# Reading an antibody interface with HPr, side chain by side chain

The target is the phosphocarrier protein HPr from Halobacteria: MAAKSATVVVEHETGLHARPASMFVQTASKFETDISVRKAGGETEVDAKSSIAVLSLGVGPDEEIVITADGNDGEQAVERLVELVRNDFDLDT

The starting binder is an antibody Fv: VH: QVQLQQPGAELVKPGASVKLSCKASGYNFRYYDINWVKQRPGQGLEWIGNVRAKGGRKNYNEKFKNKATLTVDTSSSTAYMQLSSLTSDDSAFYYCVRAEIYRYYYWGQGTLVTVSA VL: EIVMTQAAPSVPVTPGESVSISCRSSKSLEPTNLNDTLNWFLQRPGQSPQLLIYRVSNRYSGVPDRFSGSGSETAFTLRTSRVEAEDVGVYYCMQRLGDLITFGSGTKLELK

Predicted structure:
């Protein structure tokens, strides 16, 4: 199956750092599929399940990221992470 | 459960303006777009535009950019659409819709706007 | 501007018949980009539209499995097998590409 992707703006005031980064990695880790993330304008793609890698992207507030996943759960993984980001990393998701 | 409440009808005069409301409940209003859709009786659906409550980002169908103005009031979880310079062509049902990128499109019941002298 | 065309404005059918409804877009849908989508809605008489199919081929919760969607790029099809009386109404395709949403012209399914 071809990989699936989506673009989403990180509106959180800290960008993808601190608690937002932790929530992102925790959520990504719930899926068996491989998940990657990059800045929309960059080429560096990192493992969405690695805290160190996600923090290294340096995603600031109001920057766009691209989330990519493949495998059978790829669409569900991308959908869940997009929803998390749009909800400002709210735990109630 | 997600609900979008709209008034049933509005009767307005040509040349006037009307402000239609869409009150949302059952979800976090600020994180989802509210879309507006026009349907003249017996005719098809036309997308007017959308608004995201957080940040106030708006997108308009070019056809409606000089007709409709979309706003939100996050404190009341209500989206608004103002239609200006009304003519008989504006007589239609107007739906608000919570749309997602992927699924879970929730529709209000629509407001019938009738423009009559 | 995106133009969505449903070539048949009306399709008369006999109960139990299989039917296909076509939709064509002037702008291609990328199959791997989940931000962009092609959906199908049914509007029964006197009701708001309801979602049937999202992202080309996924049935929305509660939609009978006799409904299916297919297609790619610019050409899409909604199929329903064994048409029932509750399937009467107008079917609309809708495309989202970037920030723009466009509805198809609609196809009315009528029982004889």
């Amino acid at each position: 199956m071809a990989a699936k992707s989506a673009t989403v703006v990180v509106e959180h005031e800290t960008g993808l750092h601190a608690r937002p980064a932790s929530m992102f990695v925790q959520t990504a880790s719930k899926f068996e599929t491989d998940i990657s993330v990059r800045k929309a304008g960059g080429e560096t793609e990192v493992d969405a399940k690695s805290s160190i890698a996600v923090l290294s992207l340096g995603v600031g507030p109001d920057e766009e990221i691209v989330i990519t996943a493949d495998g059978n759960d790829g669409e569900q993984a991308v959908e869940r992470l997009v929803e998390l980001v749009r909800n400002d990393f709210d735990l109630d998701t | 459960q997600v609900q979008l409440q709209q008034p049933g009808a509005e009767l307005v005069k040509p040349g006037a303006s009307v402000k239609l409301s869409c009150k949302a409940s059952g979800y976090n209003f600020r994180y989802y777009d509210i879309n507006w859709v026009k349907q003249r009786p017996g005719q098809g659906l036309e997308w007017i535009g959308n608004v995201r409550a957080k940040g106030g980002r708006k997108n308009y169908n070019e056809k409606f950019k000089n007709k409709a103005t979309l706003t939100v009031d996050t404190s009341s979880s209500t989206a608004y659409m103002q239609l200006s310079s009304l003519t008989s062509d504006d007589s239609a049902f107007y739906y608000c819709v919570r749309a997602e990128i992927y699924r879970y499109y929730y529709w209000g019941q629509g407001t019938l706007v009738t423009v009559s002298a | 501007e995106i133009v969505m065309t449903q070539a048949a404005p009306s399709v008369p059918v006999t109960p139990g018949e299989s039917v296909s409804i076509s939709c064509r877009s002037s702008k291609s849908l990328e199959p791997t980009n989940l931000n962009d989508t092609l959906n199908w809605f049914l509007q029964r008489p006197g009701q708001s539209p309801q979602l049937l199919i999202y992202r080309v081929s996924n049935r929305y919760s509660g939609v009978p499995d006799r409904f299916s969607g297919s297609g790619s790029e610019t050409a899409f099809t909604l199929r329903t097998s064994r048409v029932e009386a509750e399937d009467v109404g107008v079917y609309y395709c809708m495309q989202r590409l970037g920030d723009l949403i466009t509805f198809g012209s609609g196809t009315k399914l009528e029982l004889k």

Numbering runs sequentially along each chain, without an antibody numbering scheme. The site combines a target strand, Lys4 to Thr7, with a helix running from Glu75 to Asn87 and the acidic loop residues Glu11 and Asp88.

The light-chain CDR-L1 loop lies along the strand, while heavy-chain CDR-H3 and light-chain CDR-L2 face the helix. Heavy-chain CDR-H1 and CDR-H2 gather around the helix's end and the neighboring loops.

All structures and outcomes here come from computational prediction rather than measurement, and real binding may differ. Each mutant is built on and compared with the reference, the best design so far, which is initially the starting Fv.

## The heavy-chain loops and the acidic rim

Problem: What does heavy-chain Arg52Lys + Lys54Arg do?

Solution: The pair is predicted to be tolerated, with no clear gain, so the reference stays. Lys52 keeps arginine's salt bridge to target Glu11 and its hydrogen bond to the Arg86 backbone. Heavy-chain Arg54 packs against target Asn87 and Asp88, and its salt bridge moves from Asp88 to Asp90. Conserving the positive charges appears to conserve their role.

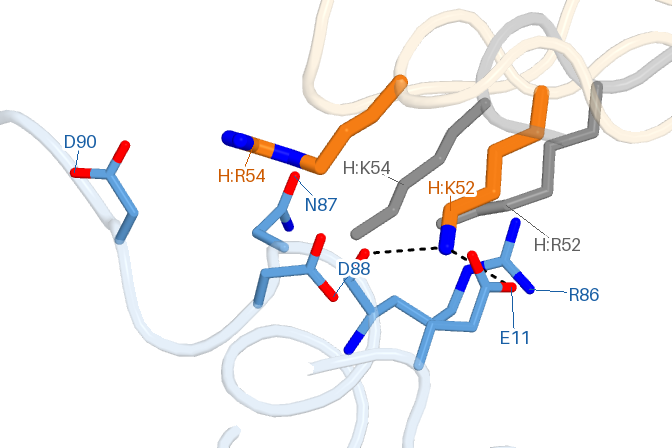
Heavy-chain Arg52Lys + Lys54Arg, with old side chains in gray, new ones in orange, and target Glu11, Arg86, Asn87, Asp88 and Asp90 in blue. These views use one predicted model apiece and draw its polar contacts as dashes; the text goes by what most predictions agree on, which may be fewer bonds.

Problem: How does heavy-chain Arg52Asp + Arg103Lys fare?

Solution: It underperforms badly in silico, and the antibody cannot be reliably placed on the target. In the reference, these arginines pair with target Glu11 and Glu79, respectively. Lysine preserves the charge, whereas aspartate would confront Glu11 with another acid, making Arg52Asp the likelier culprit.

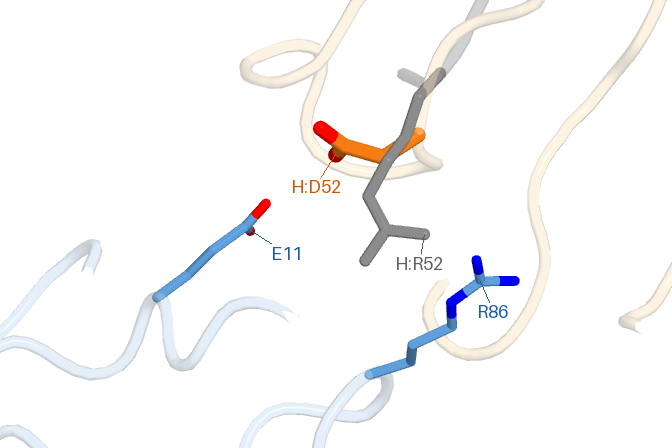
Heavy-chain Arg52Asp beside target Glu11 and Arg86.

Problem: What follows from heavy-chain Tyr31Arg + Gly55Arg?

Solution: This mutant outperforms the reference in silico and replaces it, carrying both substitutions forward. Tyr31 rests against target Asn87 and Asp88; Arg31 stays on Asn87, adds a backbone hydrogen bond to it and forms a salt bridge with Glu83.

Heavy-chain Gly55 has no lasting contact, but Arg55 reaches target Glu11 and pairs with Asp88. Heavy-chain Lys54 also gains a hydrogen bond to the target's Asn87 backbone. Extra positive charge plausibly suits this acidic rim, though neither substitution can be credited alone.

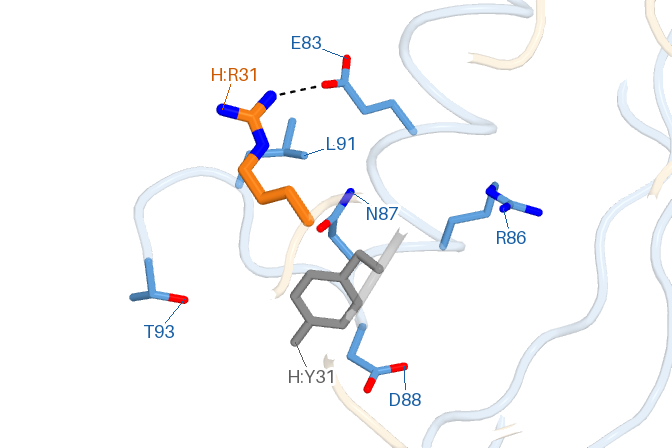
Heavy-chain Tyr31Arg among target residues including Glu83, Arg86, Asn87 and Asp88.

## The strand edge and the helix face

Problem: What is the effect of light-chain Pro31Met + Asn33Gln?

Solution: It is predicted to be severely damaging, leaving no trustworthy model of the complex. In the reference, Pro31 makes a backbone hydrogen bond to target Lys4, and light-chain Asn33 only grazes target Ser5 and Ala6. Proline's rigid ring may hold the loop in shape, but its loss cannot be separated from the other substitution.

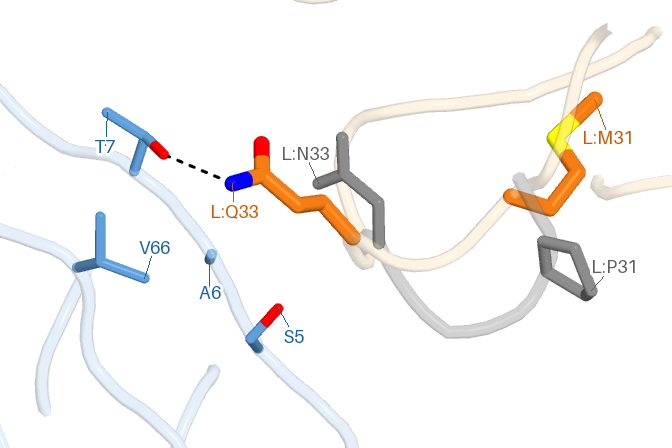
Light-chain Pro31Met + Asn33Gln near target Ser5, Ala6, Thr7 and Val66.

Problem: How does heavy-chain Tyr102Arg + light-chain Thr32Leu compare?

Solution: It underperforms by a wide margin in silico. Tyr102 lies against target Glu79, whereas arginine merely brushes Glu79 and Ala6. Light-chain Leu32 keeps threonine's backbone bond to target Ser5 and adds packing with Ala2 and Lys4, but light-chain Pro31 loses its bond to that lysine. A nearby acid evidently does not guarantee arginine a salt bridge.

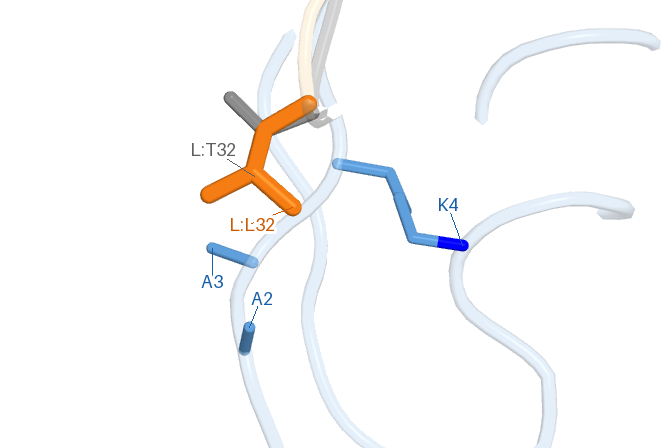
Light-chain Thr32Leu beside target Ala2, Ala3 and Lys4.

Problem: And what about heavy-chain Tyr102Phe + light-chain Thr32Asn?

Solution: The pair is predicted to be advantageous, and both substitutions enter the reference. Phe102 keeps a ring against target Glu79 and also contacts the hydrophobic Val82. Light-chain Asn32 retains the backbone bond to target Ser5 while packing against Ala3 and hydrogen bonding to Lys4.

Elsewhere, heavy-chain Lys54 gains a salt bridge to target Asp88, and heavy-chain Arg31 loses its bridge to target Glu83. The benefit could come from the nonpolar ring, the small amide or both.

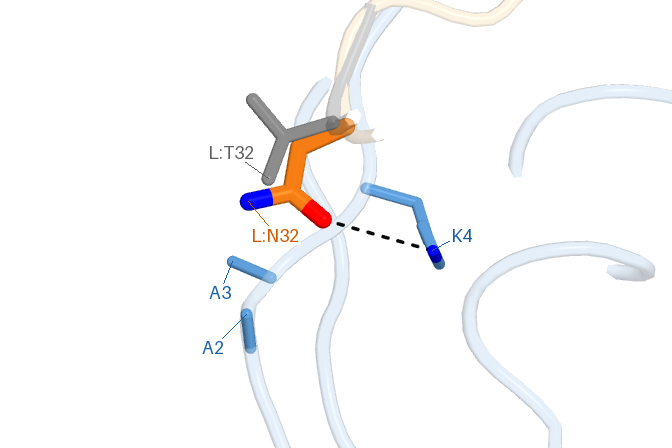
Light-chain Thr32Asn beside target Ala2, Ala3 and Lys4.

Problem: What happens with heavy-chain Ile101Tyr + Arg103Thr?

Solution: The mutant roughly matches the reference in silico and is not kept. Tyr101 preserves isoleucine's contact with target Arg86, adding Val82 and a hydrogen bond to the Thr7 backbone. Heavy-chain Thr103 gives up the salt bridge to target Glu79. The gain may offset the loss, or neither may matter much.

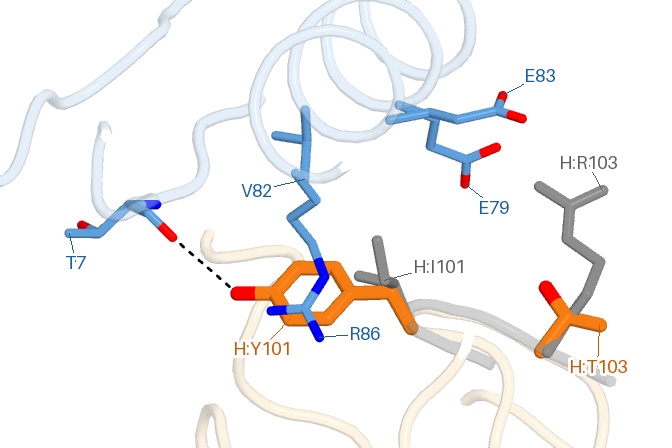
Heavy-chain Ile101Tyr + Arg103Thr with target Thr7, Glu79, Val82, Glu83 and Arg86.

## Around the end of the helix

Problem: Where does heavy-chain Arg52Phe + Lys54Arg land?

Solution: It underperforms in silico. Phe52 still touches target Arg86 but cannot donate arginine's hydrogen bond to its backbone. Heavy-chain Arg54 pairs with target Asp90 as well as Asp88, and the antibody shifts position.

Heavy-chain Arg31 and Arg55 gain salt bridges, yet target Arg86 loses its pairing with heavy-chain Asp33 and its packing with Ile101, and heavy-chain Phe102 leaves target Val82. New contacts at the rim seem unable to repay these central losses.

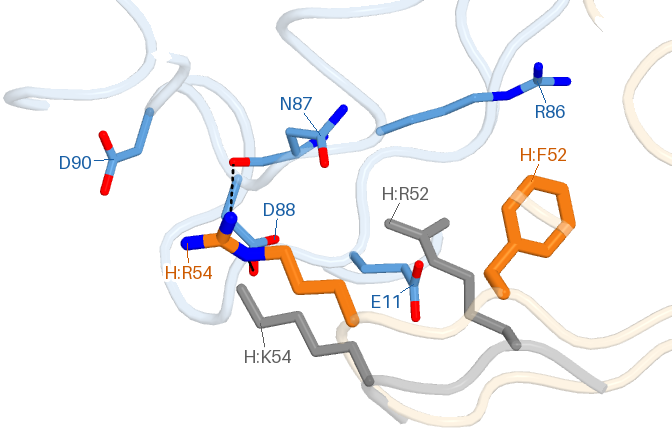
Heavy-chain Arg52Phe + Lys54Arg with target Glu11, Arg86, Asn87, Asp88 and Asp90.

Problem: What does heavy-chain Arg31Pro + Arg52Asn change?

Solution: The combination is predicted to be damaging. Pro31 drops arginine's contact with target Asn87. Heavy-chain Asn52 only skims target Arg86, without the former packing or backbone hydrogen bond. Both replacements probably lack the necessary reach.

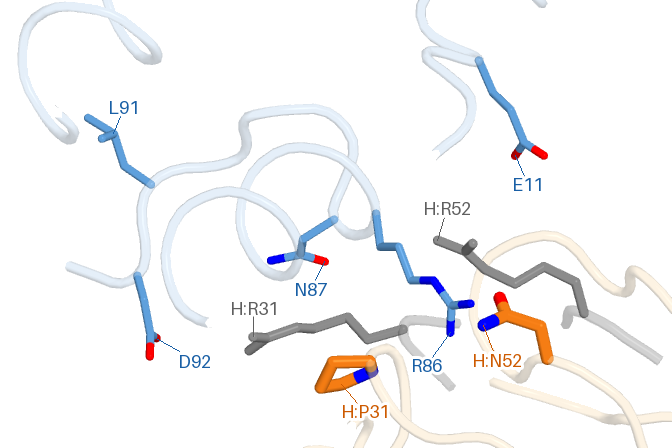
Heavy-chain Arg31Pro + Arg52Asn near target Glu11, Arg86, Asn87, Leu91 and Asp92.

Problem: How does heavy-chain Arg31Ile + Ile101Phe perform?

Solution: The reference outperforms it in silico. Ile31 maintains contact with target Asn87, and heavy-chain Phe101 touches target Val82 in addition to Arg86. Packing also grows elsewhere, although heavy-chain Arg52 no longer rests on target Arg86. The contacts do not clearly explain the result; losing a positive charge near an acidic surface may contribute.

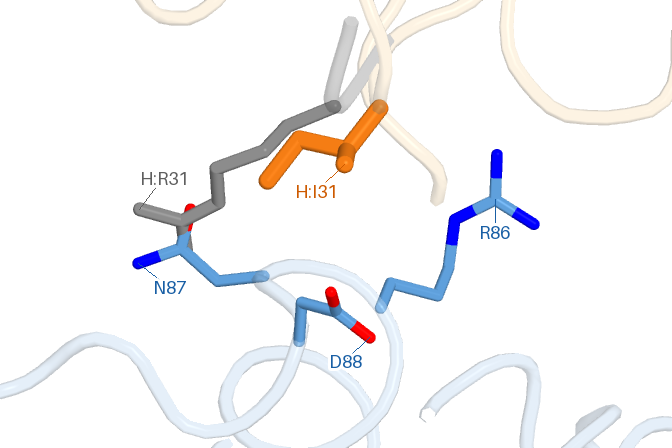
Heavy-chain Arg31Ile near target Arg86, Asn87 and Asp88, with the old binder overlaid on the new pose.

## Between the strand and the acidic loops

Problem: What comes of heavy-chain Lys54Gln + light-chain Asn32Ser?

Solution: This mutant underperforms in silico. Neutral Gln54 stays against target Asp88 but forfeits the salt bridge. Light-chain Ser32 keeps the backbone bond to target Ser5, losing asparagine's contacts with Ala3 and Lys4. Either loss could account for the decline.

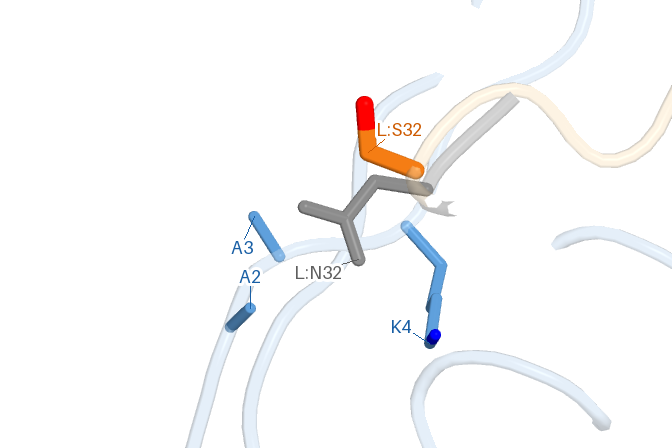
Light-chain Asn32Ser beside target Ala2, Ala3 and Lys4.

Problem: How does the interface respond to heavy-chain Arg31Thr + light-chain Leu34Trp?

Solution: The predicted damage is large. Thr31 trades packing against target Asn87 for a hydrogen bond. Light-chain Leu34 nestles among target Lys4, Glu75 and Val78, where strand meets helix; tryptophan keeps the Ser5 backbone bond but exchanges Val78 for Ala6. Light-chain Asn32 also loses its hydrogen bond to target Lys4, suggesting that the bulky ring fits this niche poorly.

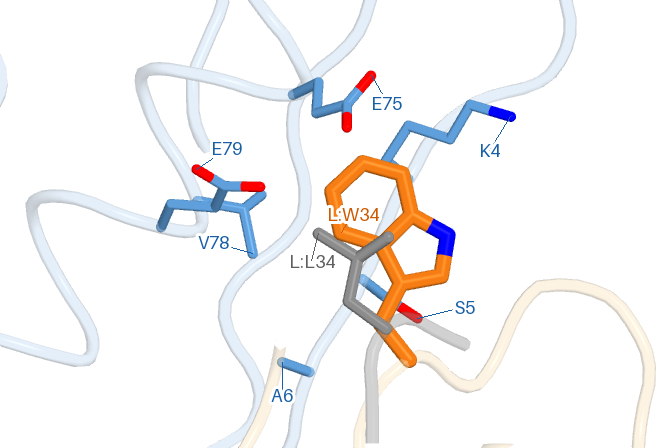
Light-chain Leu34Trp among target Lys4, Ser5, Ala6, Glu75, Val78 and Glu79.

Problem: What is the result of heavy-chain Arg31Leu + light-chain Asn33Gln?

Solution: It is predicted to be damaging. Leu31 still meets target Asn87, and light-chain Gln33 turns a glancing contact into a hydrogen bond with target Ser5. Heavy-chain Arg52 moves its packing from target Arg86 to Glu11. These contacts offer no clear cause, though the lost charge and Arg86 packing echo the mutant containing Arg31Ile.

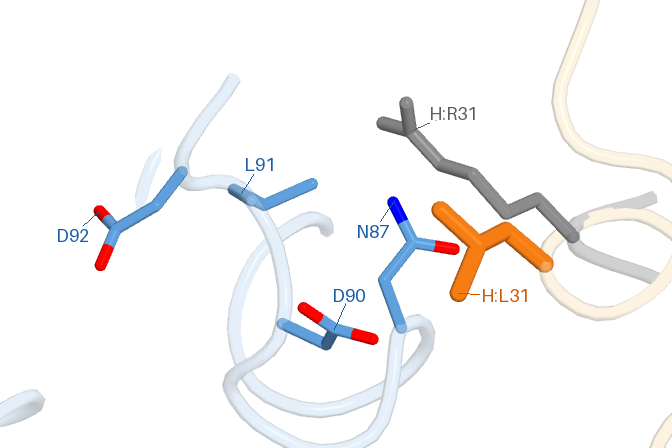
Heavy-chain Arg31Leu near target Asn87, Asp90, Leu91 and Asp92.

Problem: How does heavy-chain Arg52Gln + light-chain Asp99Leu fare?

Solution: In silico, it underperforms the reference. Gln52 hydrogen bonds to target Glu11 but releases Arg86. Light-chain Asp99 has only a marginal contact with that arginine, and leucine has no stable one. Position 52 may need a long, positive side chain, since only lysine has replaced it in a tolerated mutant.

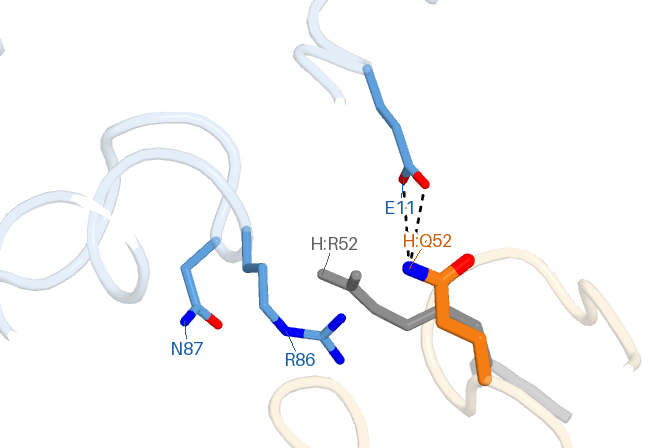
Heavy-chain Arg52Gln with target Glu11, Arg86 and Asn87.

Problem: What does heavy-chain Arg103Ala + light-chain Leu34Glu do?

Solution: The pair is predicted to be highly damaging, and no dependable binding arrangement emerges. Alanine cannot pair with target Glu79, but that bridge is also absent from the tolerated mutant containing Arg103Thr. Suspicion therefore falls on Leu34Glu, which would put a negative charge beside target Glu75 and the nonpolar Val78.

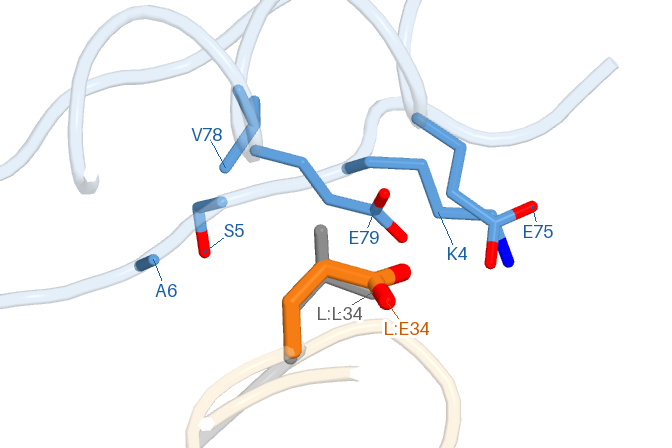
Light-chain Leu34Glu among target Lys4, Ser5, Ala6, Glu75, Val78 and Glu79.

Problem: Where does heavy-chain Asn28Arg + light-chain Asn32Gln stand?

Solution: It underperforms in silico. Position 28 exchanges a faint contact with target Asp92 for packing against Thr93, while heavy-chain Lys54 loses its packing with target Asp88. Light-chain Gln32 holds the backbone bond to target Ser5 but meets Ala2 in place of Ala3 and Lys4. Its extra methylene may carry the amide past its hydrogen bond partner.

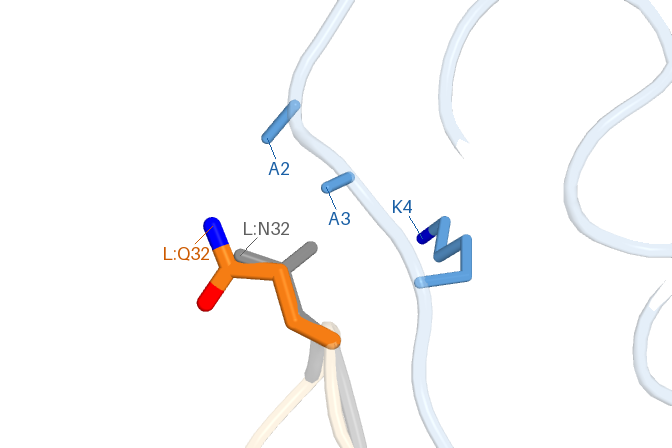
Light-chain Asn32Gln beside target Ala2, Ala3 and Lys4.

Problem: What follows from heavy-chain Asn28His + light-chain Asn35Ser?

Solution: The reference far outperforms it in silico. His28 loses the slight touch on target Asp92. Light-chain Ser35 preserves the hydrogen bond to the target's Thr7 backbone but no longer packs against Ala6. Light-chain Arg96 also comes near target Arg86, a possible source of repulsion. These modest changes only partly explain so large a drop.

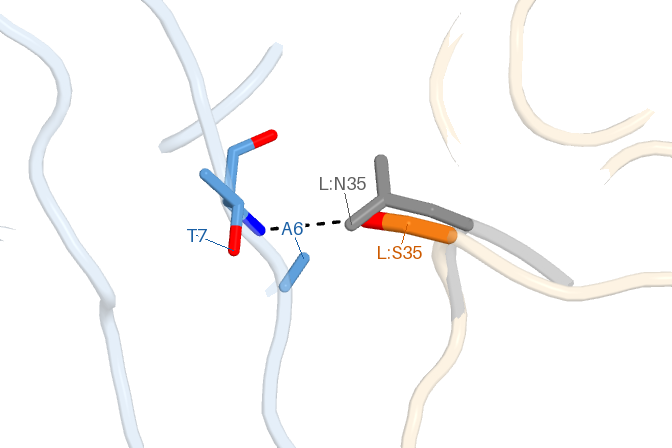
Light-chain Asn35Ser beside target Ala6 and Thr7.

Problem: How does light-chain Asn35Ser + Arg55His compare?

Solution: It is predicted to be strongly damaging. Ser35 leaves target Ala6 and Thr7 and scarcely reaches Ser5. Light-chain His55, shorter than arginine and mostly neutral, contacts target Lys4 instead of bridging Glu75 and Glu79.

The antibody shifts, gaining salt bridges at the rim, but light-chain Asn32 loses its hydrogen bonds to the strand. Heavy-chain Phe102 leaves target Val82, and heavy-chain Glu100 approaches the like-charged target Glu79. The light chain seems to lose its anchorage, and either substitution may contribute.

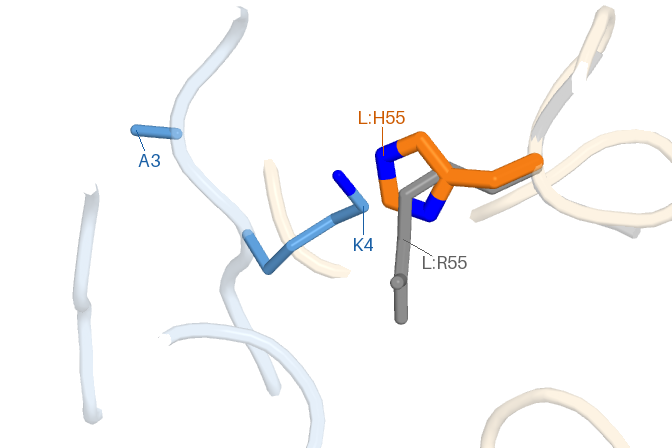
Light-chain Arg55His near target Ala3 and Lys4, with the old binder overlaid on the new pose.

## The whole interface

The best design carries heavy-chain Tyr31Arg + Gly55Arg + Tyr102Phe and light-chain Thr32Asn. It greatly outperforms the starting Fv in silico, although its interface is predicted with only moderate confidence.

Its sequence is: VH: QVQLQQPGAELVKPGASVKLSCKASGYNFRRYDINWVKQRPGQGLEWIGNVRAKRGRKNYNEKFKNKATLTVDTSSSTAYMQLSSLTSDDSAFYYCVRAEIFRYYYWGQGTLVTVSA VL: EIVMTQAAPSVPVTPGESVSISCRSSKSLEPNNLNDTLNWFLQRPGQSPQLLIYRVSNRYSGVPDRFSGSGSETAFTLRTSRVEAEDVGVYYCMQRLGDLITFGSGTKLELK

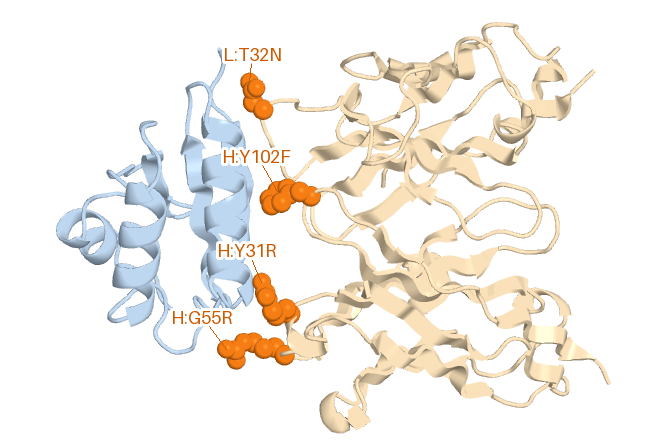
The final complex, with the target in pale blue, the binder in pale orange and side chains that differ from the start as orange spheres.

What does HPr want from a binder? Because every mutant pairs substitutions, preferences at single positions remain inferences. At the acidic rim, the predictions favor long, positive side chains: heavy-chain Lys54, Arg55 and Arg57 around target Glu11 and Asp88, and heavy-chain Arg31 beside target Asn87. Target Arg86 is held by heavy-chain Asp33, Arg52 and Ile101.

Along the helix, they favor an aromatic ring at heavy-chain 102 against target Glu79 and Val82, and light-chain Arg55 bridging target Glu75 and Glu79. Heavy-chain 101 and 103 appear more adaptable. Along the strand, they favor a CDR-L1 that pairs backbone to backbone with target Ser5, with light-chain Pro31, compact amides at 32 and 35, and a medium-sized hydrophobic side chain at 34.

The predictions argue against neutral or acidic residues at heavy-chain 52, stripping positive charge from the loops facing the rim, and a bulky ring or an acid at light-chain 34. They also discourage extra contacts at the edges when these come at the cost of the strand pairing or the hold on target Arg86.